# Shaping an antibody to a universal stress protein

A lone tryptophan sits on a helix of the target, a universal stress protein from Schaalia, near a strand that mixes charged and hydrophobic side chains. The binder is an antibody Fv. All structures here are modelled, and every gain, loss or unchanged outcome is a computed estimate rather than a measurement.

Target sequence: MSVVVSYYGNIESDAALSEAIAQASARNTSLLVVLDSNSSGSQQLNAEGDQPLSRDEVEDRLWDALRGVALDVDVRRPTAGASMAETVLRVAERSSAQLIVLGLRPGGFAGTHIGPTAAQILLDAPCPVVTTTTHLRRDK

Starting antibody: VH: EVQLQQSGAELVKPGASVKLSCTASGFTFTDYSMHWVKQRPEKGLEWIGRIMPFNGITKYDPKFQDKATITADTSSNTAYLQLSSLTSEDTAVYYCAGEGLLGDDYWGQGTTLTVSS VL: DIQMTQSPASLSASVGETVTITCRASGNLVDGVAWYQQKQGKSPQLLVYNEEPSTDGVPSRFSGSGSGTQYSLKINSLQPEDFGSYYCQHDENGEWTFGGGTKLEIK

The two are predicted to dock like this:
Amino acid sequence: MSVVVSYYGNIESDAALSEAIAQASARNTSLLVVLDSNSSGSQQLNAEGDQPLSRDEVEDRLWDALRGVALDVDVRRPTAGASMAETVLRVAERSSAQLIVLGLRPGGFAGTHIGPTAAQILLDAPCPVVTTTTHLRRDK
Amino acid sequence: EVQLQQSGAELVKPGASVKLSCTASGFTFTDYSMHWVKQRPEKGLEWIGRIMPFNGITKYDPKFQDKATITADTSSNTAYLQLSSLTSEDTAVYYCAGEGLLGDDYWGQGTTLTVSS
Amino acid sequence: DIQMTQSPASLSASVGETVTITCRASGNLVDGVAWYQQKQGKSPQLLVYNEEPSTDGVPSRFSGSGSGTQYSLKINSLQPEDFGSYYCQHDENGEWTFGGGTKLEIK
Repeated sequence: MSVVVSYYGNIESDAALSEAIAQASARNTSLLVVLDSNSSGSQQLNAEGDQPLSRDEVEDRLWDALRGVALDVDVRRPTAGASMAETVLRVAERSSAQLIVLGLRPGGFAGTHIGPTAAQILLDAPCPVVTTTTHLRRDK
Repeated sequence: EVQLQQSGAELVKPGASVKLSCTASGFTFTDYSMHWVKQRPEKGLEWIGRIMPFNGITKYDPKFQDKATITADTSSNTAYLQLSSLTSEDTAVYYCAGEGLLGDDYWGQGTTLTVSS
Repeated sequence: DIQMTQSPASLSASVGETVTITCRASGNLVDGVAWYQQKQGKSPQLLVYNEEPSTDGVPSRFSGSGSGTQYSLKINSLQPEDFGSYYCQHDENGEWTFGGGTKLEIK
């Protein structure tokens, strides 16, 4: 049994990771992180504002968030040719996940943005899905 | 330089217990999961289990659940494998391996355990 | 849980030949397999992870492939240093499962 979270190193998936850690702790279950270090599907720019985060920067952010977490944690990556959505859904099925946690990009005028990856996961998930946004996250 | 240095060969009697050690240097010990792997003569590799040293959480292959106990001491950067109620089936080379959270791994040189009357 | 059936158990080949080692999983894998090489008297070393070389130092003659339940390691143009044992491995939620191994010997 597990809580599954998708992670891209962006602000919305940082919030999702924080929520997934809280959920796994409350449920006394493991945390499975599906990491996209080479994604074309979600983009956060580096500190200079001109390039997507590097693989190393995404991994460093993930490690910083997981340091000191008192959970059984495992990290999975899509294989060549697999999408993040496919990988998240397969990991959730294989682990009998209790929950999938997704970060959603804050929307502008029309509200929260749901991209094709998040949409596929929401439609095909084998378990409940929780979504987070950054402007609703408590500071702590 | 990254190294996993394992304790020396052991010769023990059936029914006894043994504690093998694996000491890490050249990397931050608490950033790695420490795995133990058994290899009998002319047999393949068998995963025993692993520990996350930063929080002490373990997983075991069911075949070793009642045979093996894995511990870690973060102050000495050392992982341990304790094997109980030894039989001739426990005669093997035992490897430790450090797995980085994000995919890198390092292996110790192996410890030969011989269980003999 | 997932079991890995590796074949062949042993294989004889000459320098310069191309060989393929296969691994069958008992169920569909999410993220594929790793391939380890173990030379006589040495520790295992990771060659290929999820169809990619583990480091820049791994020769291009090693390639992994497969999906679902069927995976293979191909070694093109065998060199003398390639003889030894090979193991497939799957990581399921931090739990490792090895295939039975393939001993590759010089003909």

Antibody residues are labelled heavy or light and numbered sequentially along each chain; unlabelled residues belong to the target. Initially, the heavy chain meets the tryptophan, W63, and the acidic D72, while the light chain faces R76 and R94. Each design is made from, and compared with, the best design so far.

## Design 1

What does heavy D31H do in CDR-H1?

Result: Predicted affinity is higher, and the mutation is kept. The aspartate packed against W63, hydrogen-bonded to it and formed a salt bridge with R67. Histidine retains only the packing, suggesting that a ring suits this spot beside the tryptophan, although new light-chain contacts with R76 and R94 may contribute.

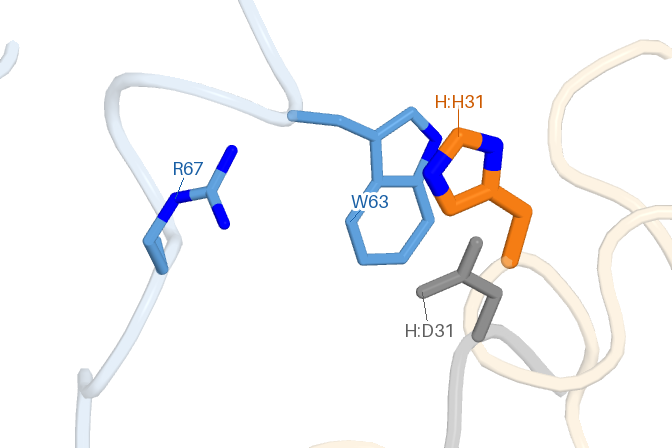
Heavy D31H beside W63 and R67, with the old side chain gray, the new one orange and target residues blue. Throughout, dashed lines are the polar contacts of just the one model drawn; the discussion ignores those that don't recur across predictions.

## Design 2

How do heavy R50Y and L102I fare with light D31E and N93R?

Result: The combination is predicted to be very harmful. The original residues contacted D72, E59 and R77, R76, and L32, respectively. The variant cannot be placed reliably on the target, so its contacts are unknown and no single mutation can be blamed.

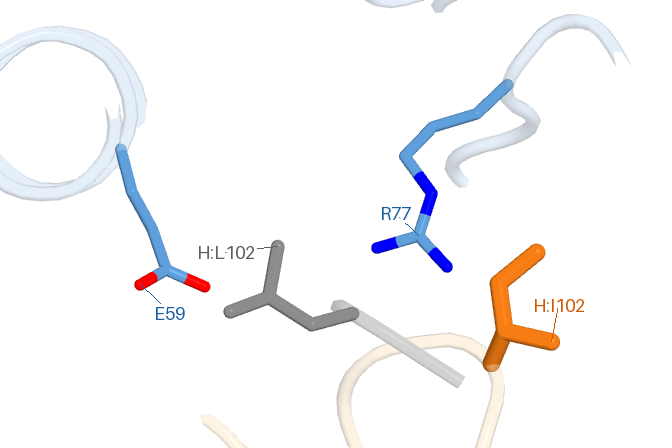
Heavy L102I near E59 and R77, with the variant laid onto the earlier design's pose.

## Design 3

What follows from heavy L101F in CDR-H3?

Result: Predicted affinity is higher, so phenylalanine stays. Leucine lay against E59, W63 and V75. The ring keeps those neighbours and reaches L62 and L66, while its backbone hydrogen-bonds to R77. It probably fills the hydrophobic patch between helix and strand more completely.

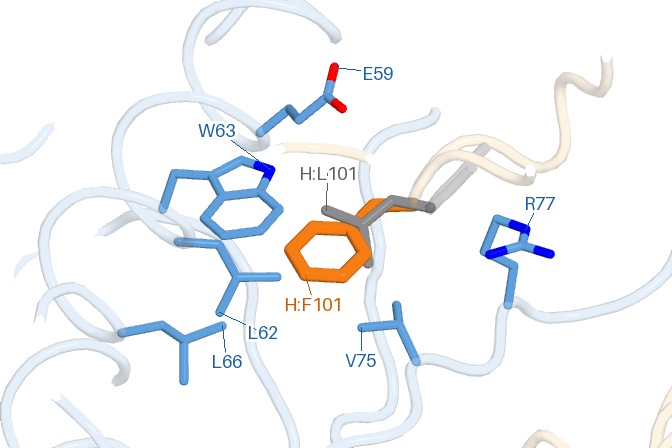
Heavy L101F among E59, L62, W63, L66, V75 and R77.

## Design 4

What happens with heavy G100H, next door?

Result: Predicted affinity is much lower. Glycine had no lasting target contact. Histidine hydrogen-bonds to E59, but heavy F101 loses L62 and L66. In this version of the loop, the added side chain may unseat its neighbour.

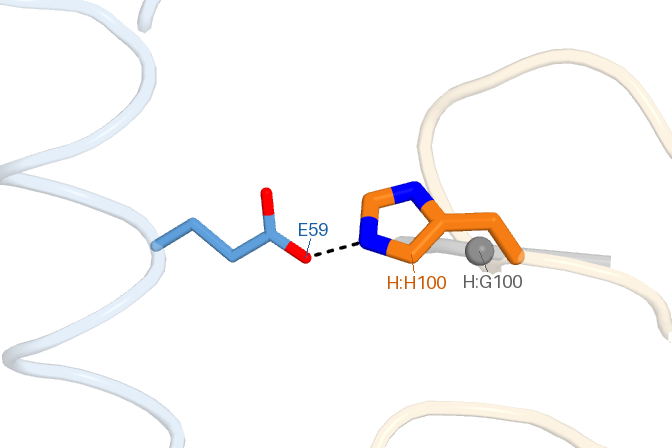
Heavy G100H near E59.

## Design 5

How about heavy H31E and L102E with light V30W and N93L?

Result: Together they are predicted to be very harmful. The heavy-chain glutamates gain salt bridges to arginines, but position 31 lies near D60 and position 102 near E59, so repulsion may offset them. Light W30 extends valine's reach to R76 and R94, while light L93 loses a backbone hydrogen bond to D74. Their separate effects are unresolved.

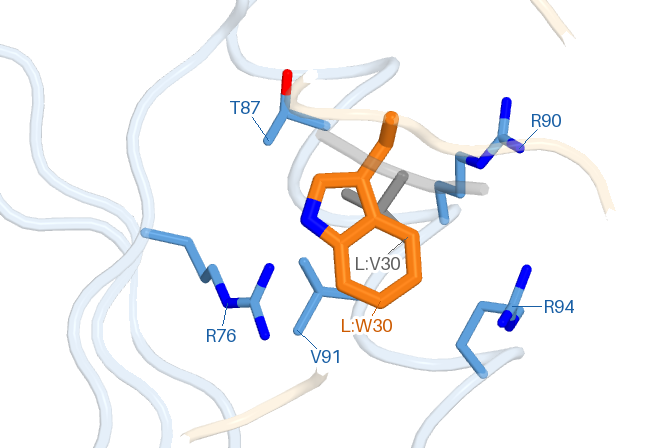
Light V30W among R76, T87, R90, V91 and R94.

## Design 6

What is the effect of light P53E in CDR-L2?

Result: It is predicted to be harmless, with no gain to carry forward. Neither proline nor glutamate makes steady contact with the target, which probably explains the tolerance.

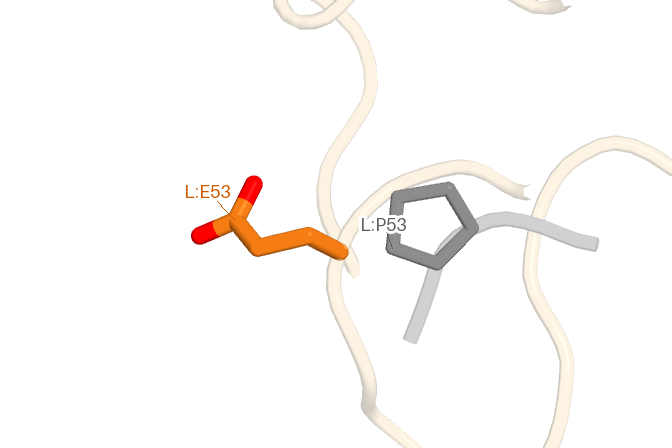
Light P53E, with no target residue close enough to draw.

## Design 7

What comes of heavy T30V with light L29A, N93T and G94S?

Result: Predicted affinity is about the same, and the set is not kept. Heavy V30 settles against W63, which threonine only grazed. Light A29 gains a backbone hydrogen bond to R94 as light N28 loses one. Light T93 gives up its backbone bond to D74, whereas light S94 preserves its own. Gains and losses may cancel.

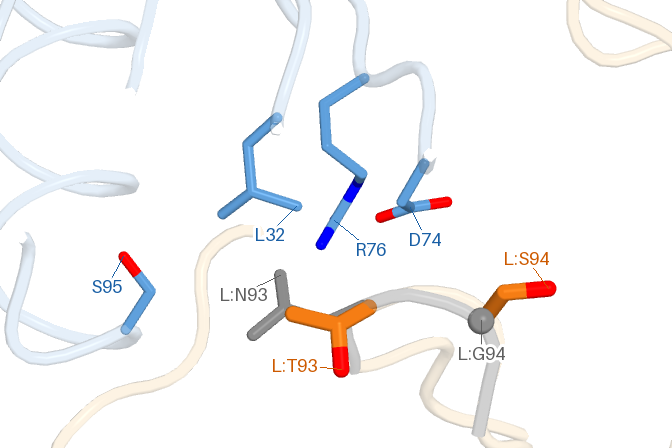
Light N93T and G94S near L32, D74, R76 and S95.

## Design 8

How do heavy K59S and G103K perform alongside light Y49E and D91S?

Result: Predicted affinity is lower. Heavy position 59 loses its salt bridge to D72, light position 49 loses its hydrogen bond to R77, and heavy K103 finds no partner. Light S91 removes a negative charge near D74, but any relief seems outweighed by the other changes.

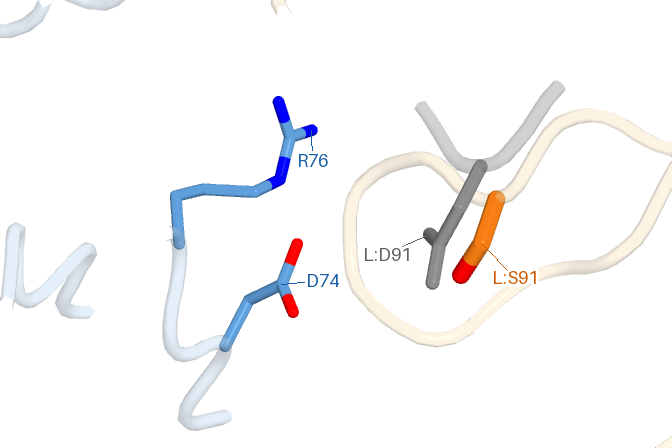
Light D91S beside D74 and R76.

## Design 9

What do heavy M52L and L102Y do with light D31E and P53E?

Result: The set is predicted to be helpful and becomes the best design so far. Heavy Y102 trades leucine's contact with E59 for L35 and S37, stays against R55 and hydrogen-bonds to its backbone. Light E31 keeps the R76 salt bridge and adds a hydrogen bond to the R77 backbone. Heavy L52 retains V73 but leaves D72, and light E53 remains out of contact. The longer reach of tyrosine and glutamate is a plausible cause, though neither is tested alone.

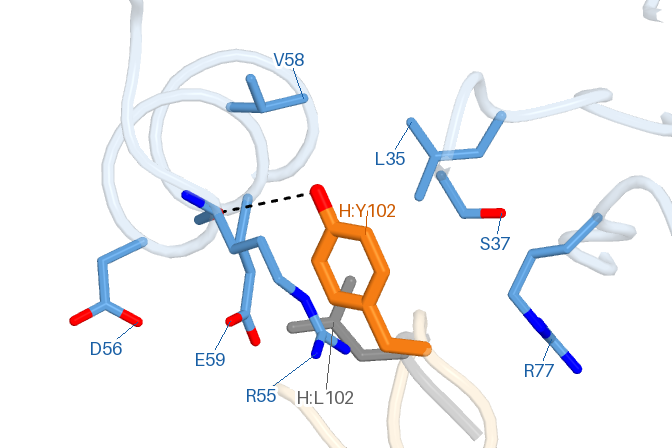
Heavy L102Y among L35, S37, R55, E59 and R77.

## Design 10

What does light V30K change in CDR-L1?

Result: Predicted affinity is much lower. Valine nestled against R90, V91 and R94; lysine touches only R94, and light E92 loses its salt bridge to that arginine. A positive charge is probably unwelcome on this basic helix.

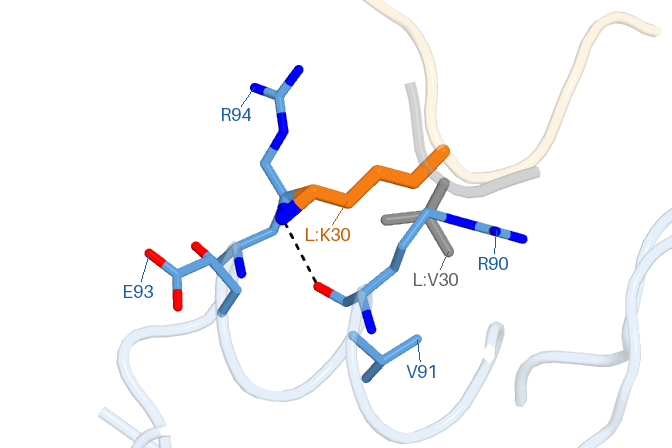
Light V30K near R90, V91, E93 and R94.

## Design 11

How does heavy G100H behave with heavy Y102 now present?

Result: Here it is predicted to be harmless, though it is not kept. Glycine only brushed R77; histidine again hydrogen-bonds to E59. The pose shifts, and heavy H31 gains contacts with E59 and D60 while heavy F101 loses L62 and its bond to R77. Those gains may compensate. The contrast with design 4 shows that a mutation's effect can depend on its background.

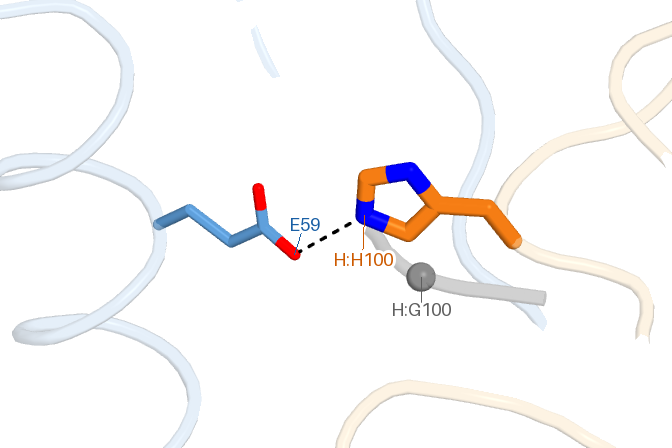
Heavy G100H beside E59.

## Design 12

What happens when heavy R50Y and F54Y join light N28A and E92W?

Result: The group is predicted to be very harmful. Heavy Y50 replaces salt bridges to D72 and D74 with a hydrogen bond to D72. Light W92 packs more widely but forfeits the R94 salt bridge. Heavy Y54 adds L66, and light position 28 remains peripheral. Lost charge pairing is a likely cause; heavy R50Y also features in design 2, but never alone.

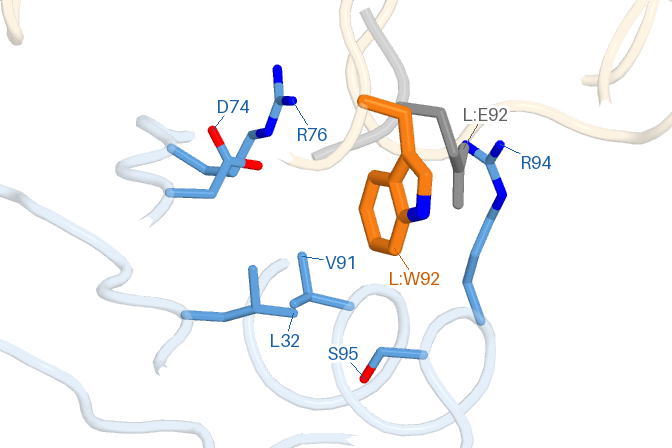
Light E92W among L32, D74, R76, V91, R94 and S95.

## Design 13

Does light E51T matter in CDR-L2?

Result: Predicted affinity is essentially unchanged, so glutamate stays. It only grazed T79, and threonine makes no lasting contact, consistent with a position at the rim of the interface.

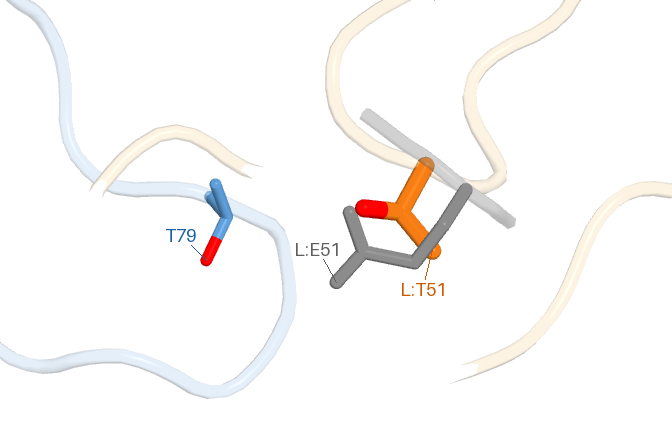
Light E51T near T79.

## Design 14

What about heavy G103S in CDR-H3?

Result: The mutation is predicted to be harmless and is not adopted. Serine hydrogen-bonds to R77, which glycine only skimmed, while heavy Y102 exchanges S37 for R77. An added hydrogen bond need not help, perhaps because its partners must give up bonds to water.

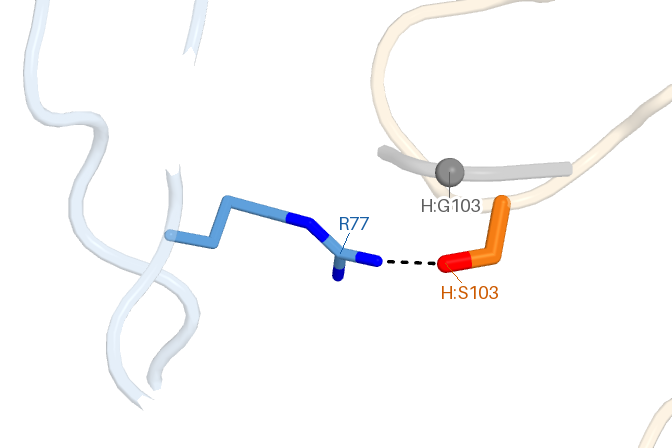
Heavy G103S beside R77.

## Design 15

How does heavy F101Y compare?

Result: Predicted affinity is much lower. Tyrosine keeps W63 and V75 and rests against R77, but loses E59, L62 and the backbone hydrogen bond to R77. The hydrophobic patch apparently accommodates the extra hydroxyl poorly.

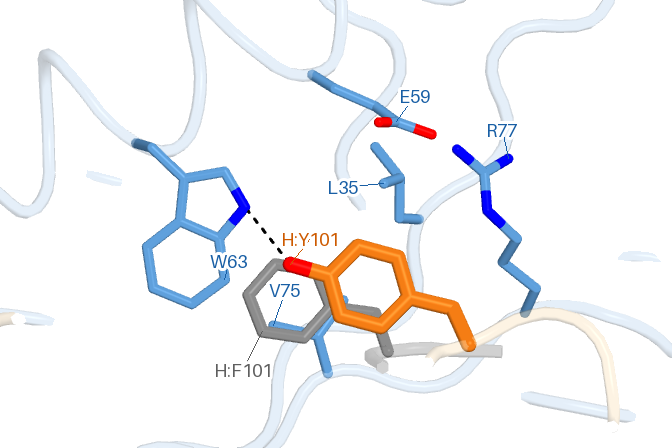
Heavy F101Y near L35, E59, W63, V75 and R77, with the old binder laid onto the new pose.

## Design 16

What does light N28W do in CDR-L1?

Result: Predicted affinity holds about level, and asparagine is retained. Both side chains make only glancing contact with R94, so the extra bulk seems to find little to grip.

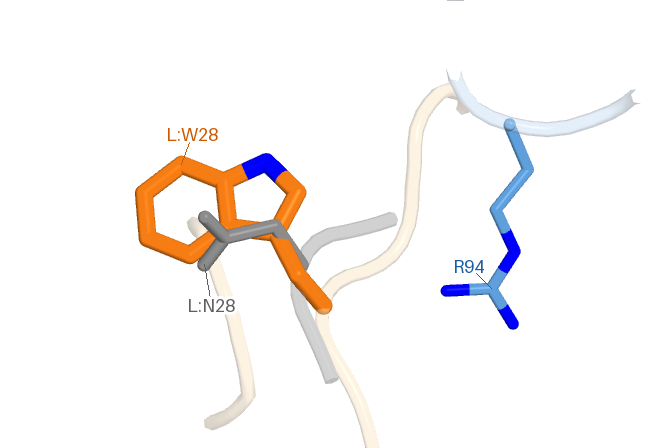
Light N28W near R94.

## Design 17

What is the effect of heavy L52E in CDR-H2?

Result: It is predicted to be very harmful. Leucine rested on V73, whereas the glutamate variant yields no dependable pose. An acid beside hydrophobic V73 and acidic D72 could be both costly to bury and repelled.

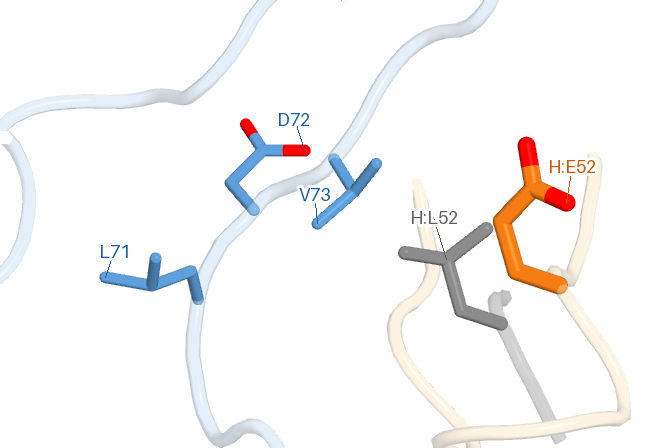
Heavy L52E near L71, D72 and V73.

## The best design and what the target wants

Design 9 is the best overall, carrying heavy D31H, M52L, L101F and L102Y with light D31E and P53E. Its predicted affinity is much higher than the starting antibody's, and its modelled interface is moderately confident.

Final antibody: VH: EVQLQQSGAELVKPGASVKLSCTASGFTFTHYSMHWVKQRPEKGLEWIGRILPFNGITKYDPKFQDKATITADTSSNTAYLQLSSLTSEDTAVYYCAGEGFYGDDYWGQGTTLTVSS VL: DIQMTQSPASLSASVGETVTITCRASGNLVEGVAWYQQKQGKSPQLLVYNEEESTDGVPSRFSGSGSGTQYSLKINSLQPEDFGSYYCQHDENGEWTFGGGTKLEIK

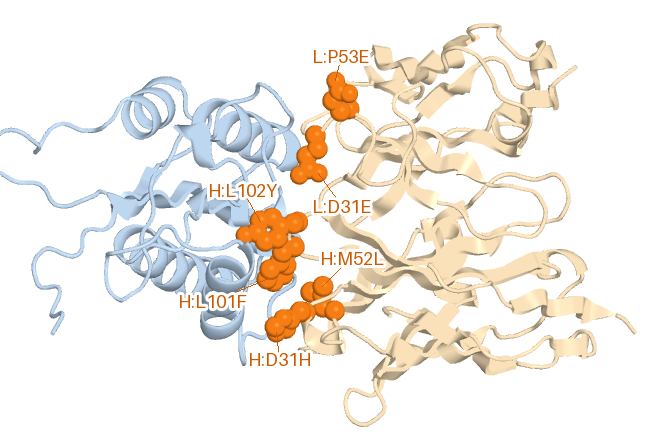
The final complex, with the target pale blue, the binder pale orange and side chains that differ from the start as orange spheres.

The predictions favor phenylalanine at heavy 101 against L62, W63 and V75, and histidine at heavy 31 beside W63. They also favor uncharged, hydrophobic side chains at heavy 52 against V73 and light 30 against V91.

With support only from combined mutations, they favor tyrosine at heavy 102 and complementary charges around it in the interface: heavy R50 and K59 facing D72 and D74, light E31 and D91 facing R76, and light E92 facing R94. Light 28, 51 and 53 tolerate the substitutions tried, and glycine is the safer choice at heavy 100.

The changes to avoid, by these predictions, are tyrosine at heavy 101, an acid at heavy 52, lysine at light 30, and combinations that strip away the salt bridges to D72, D74 and R94.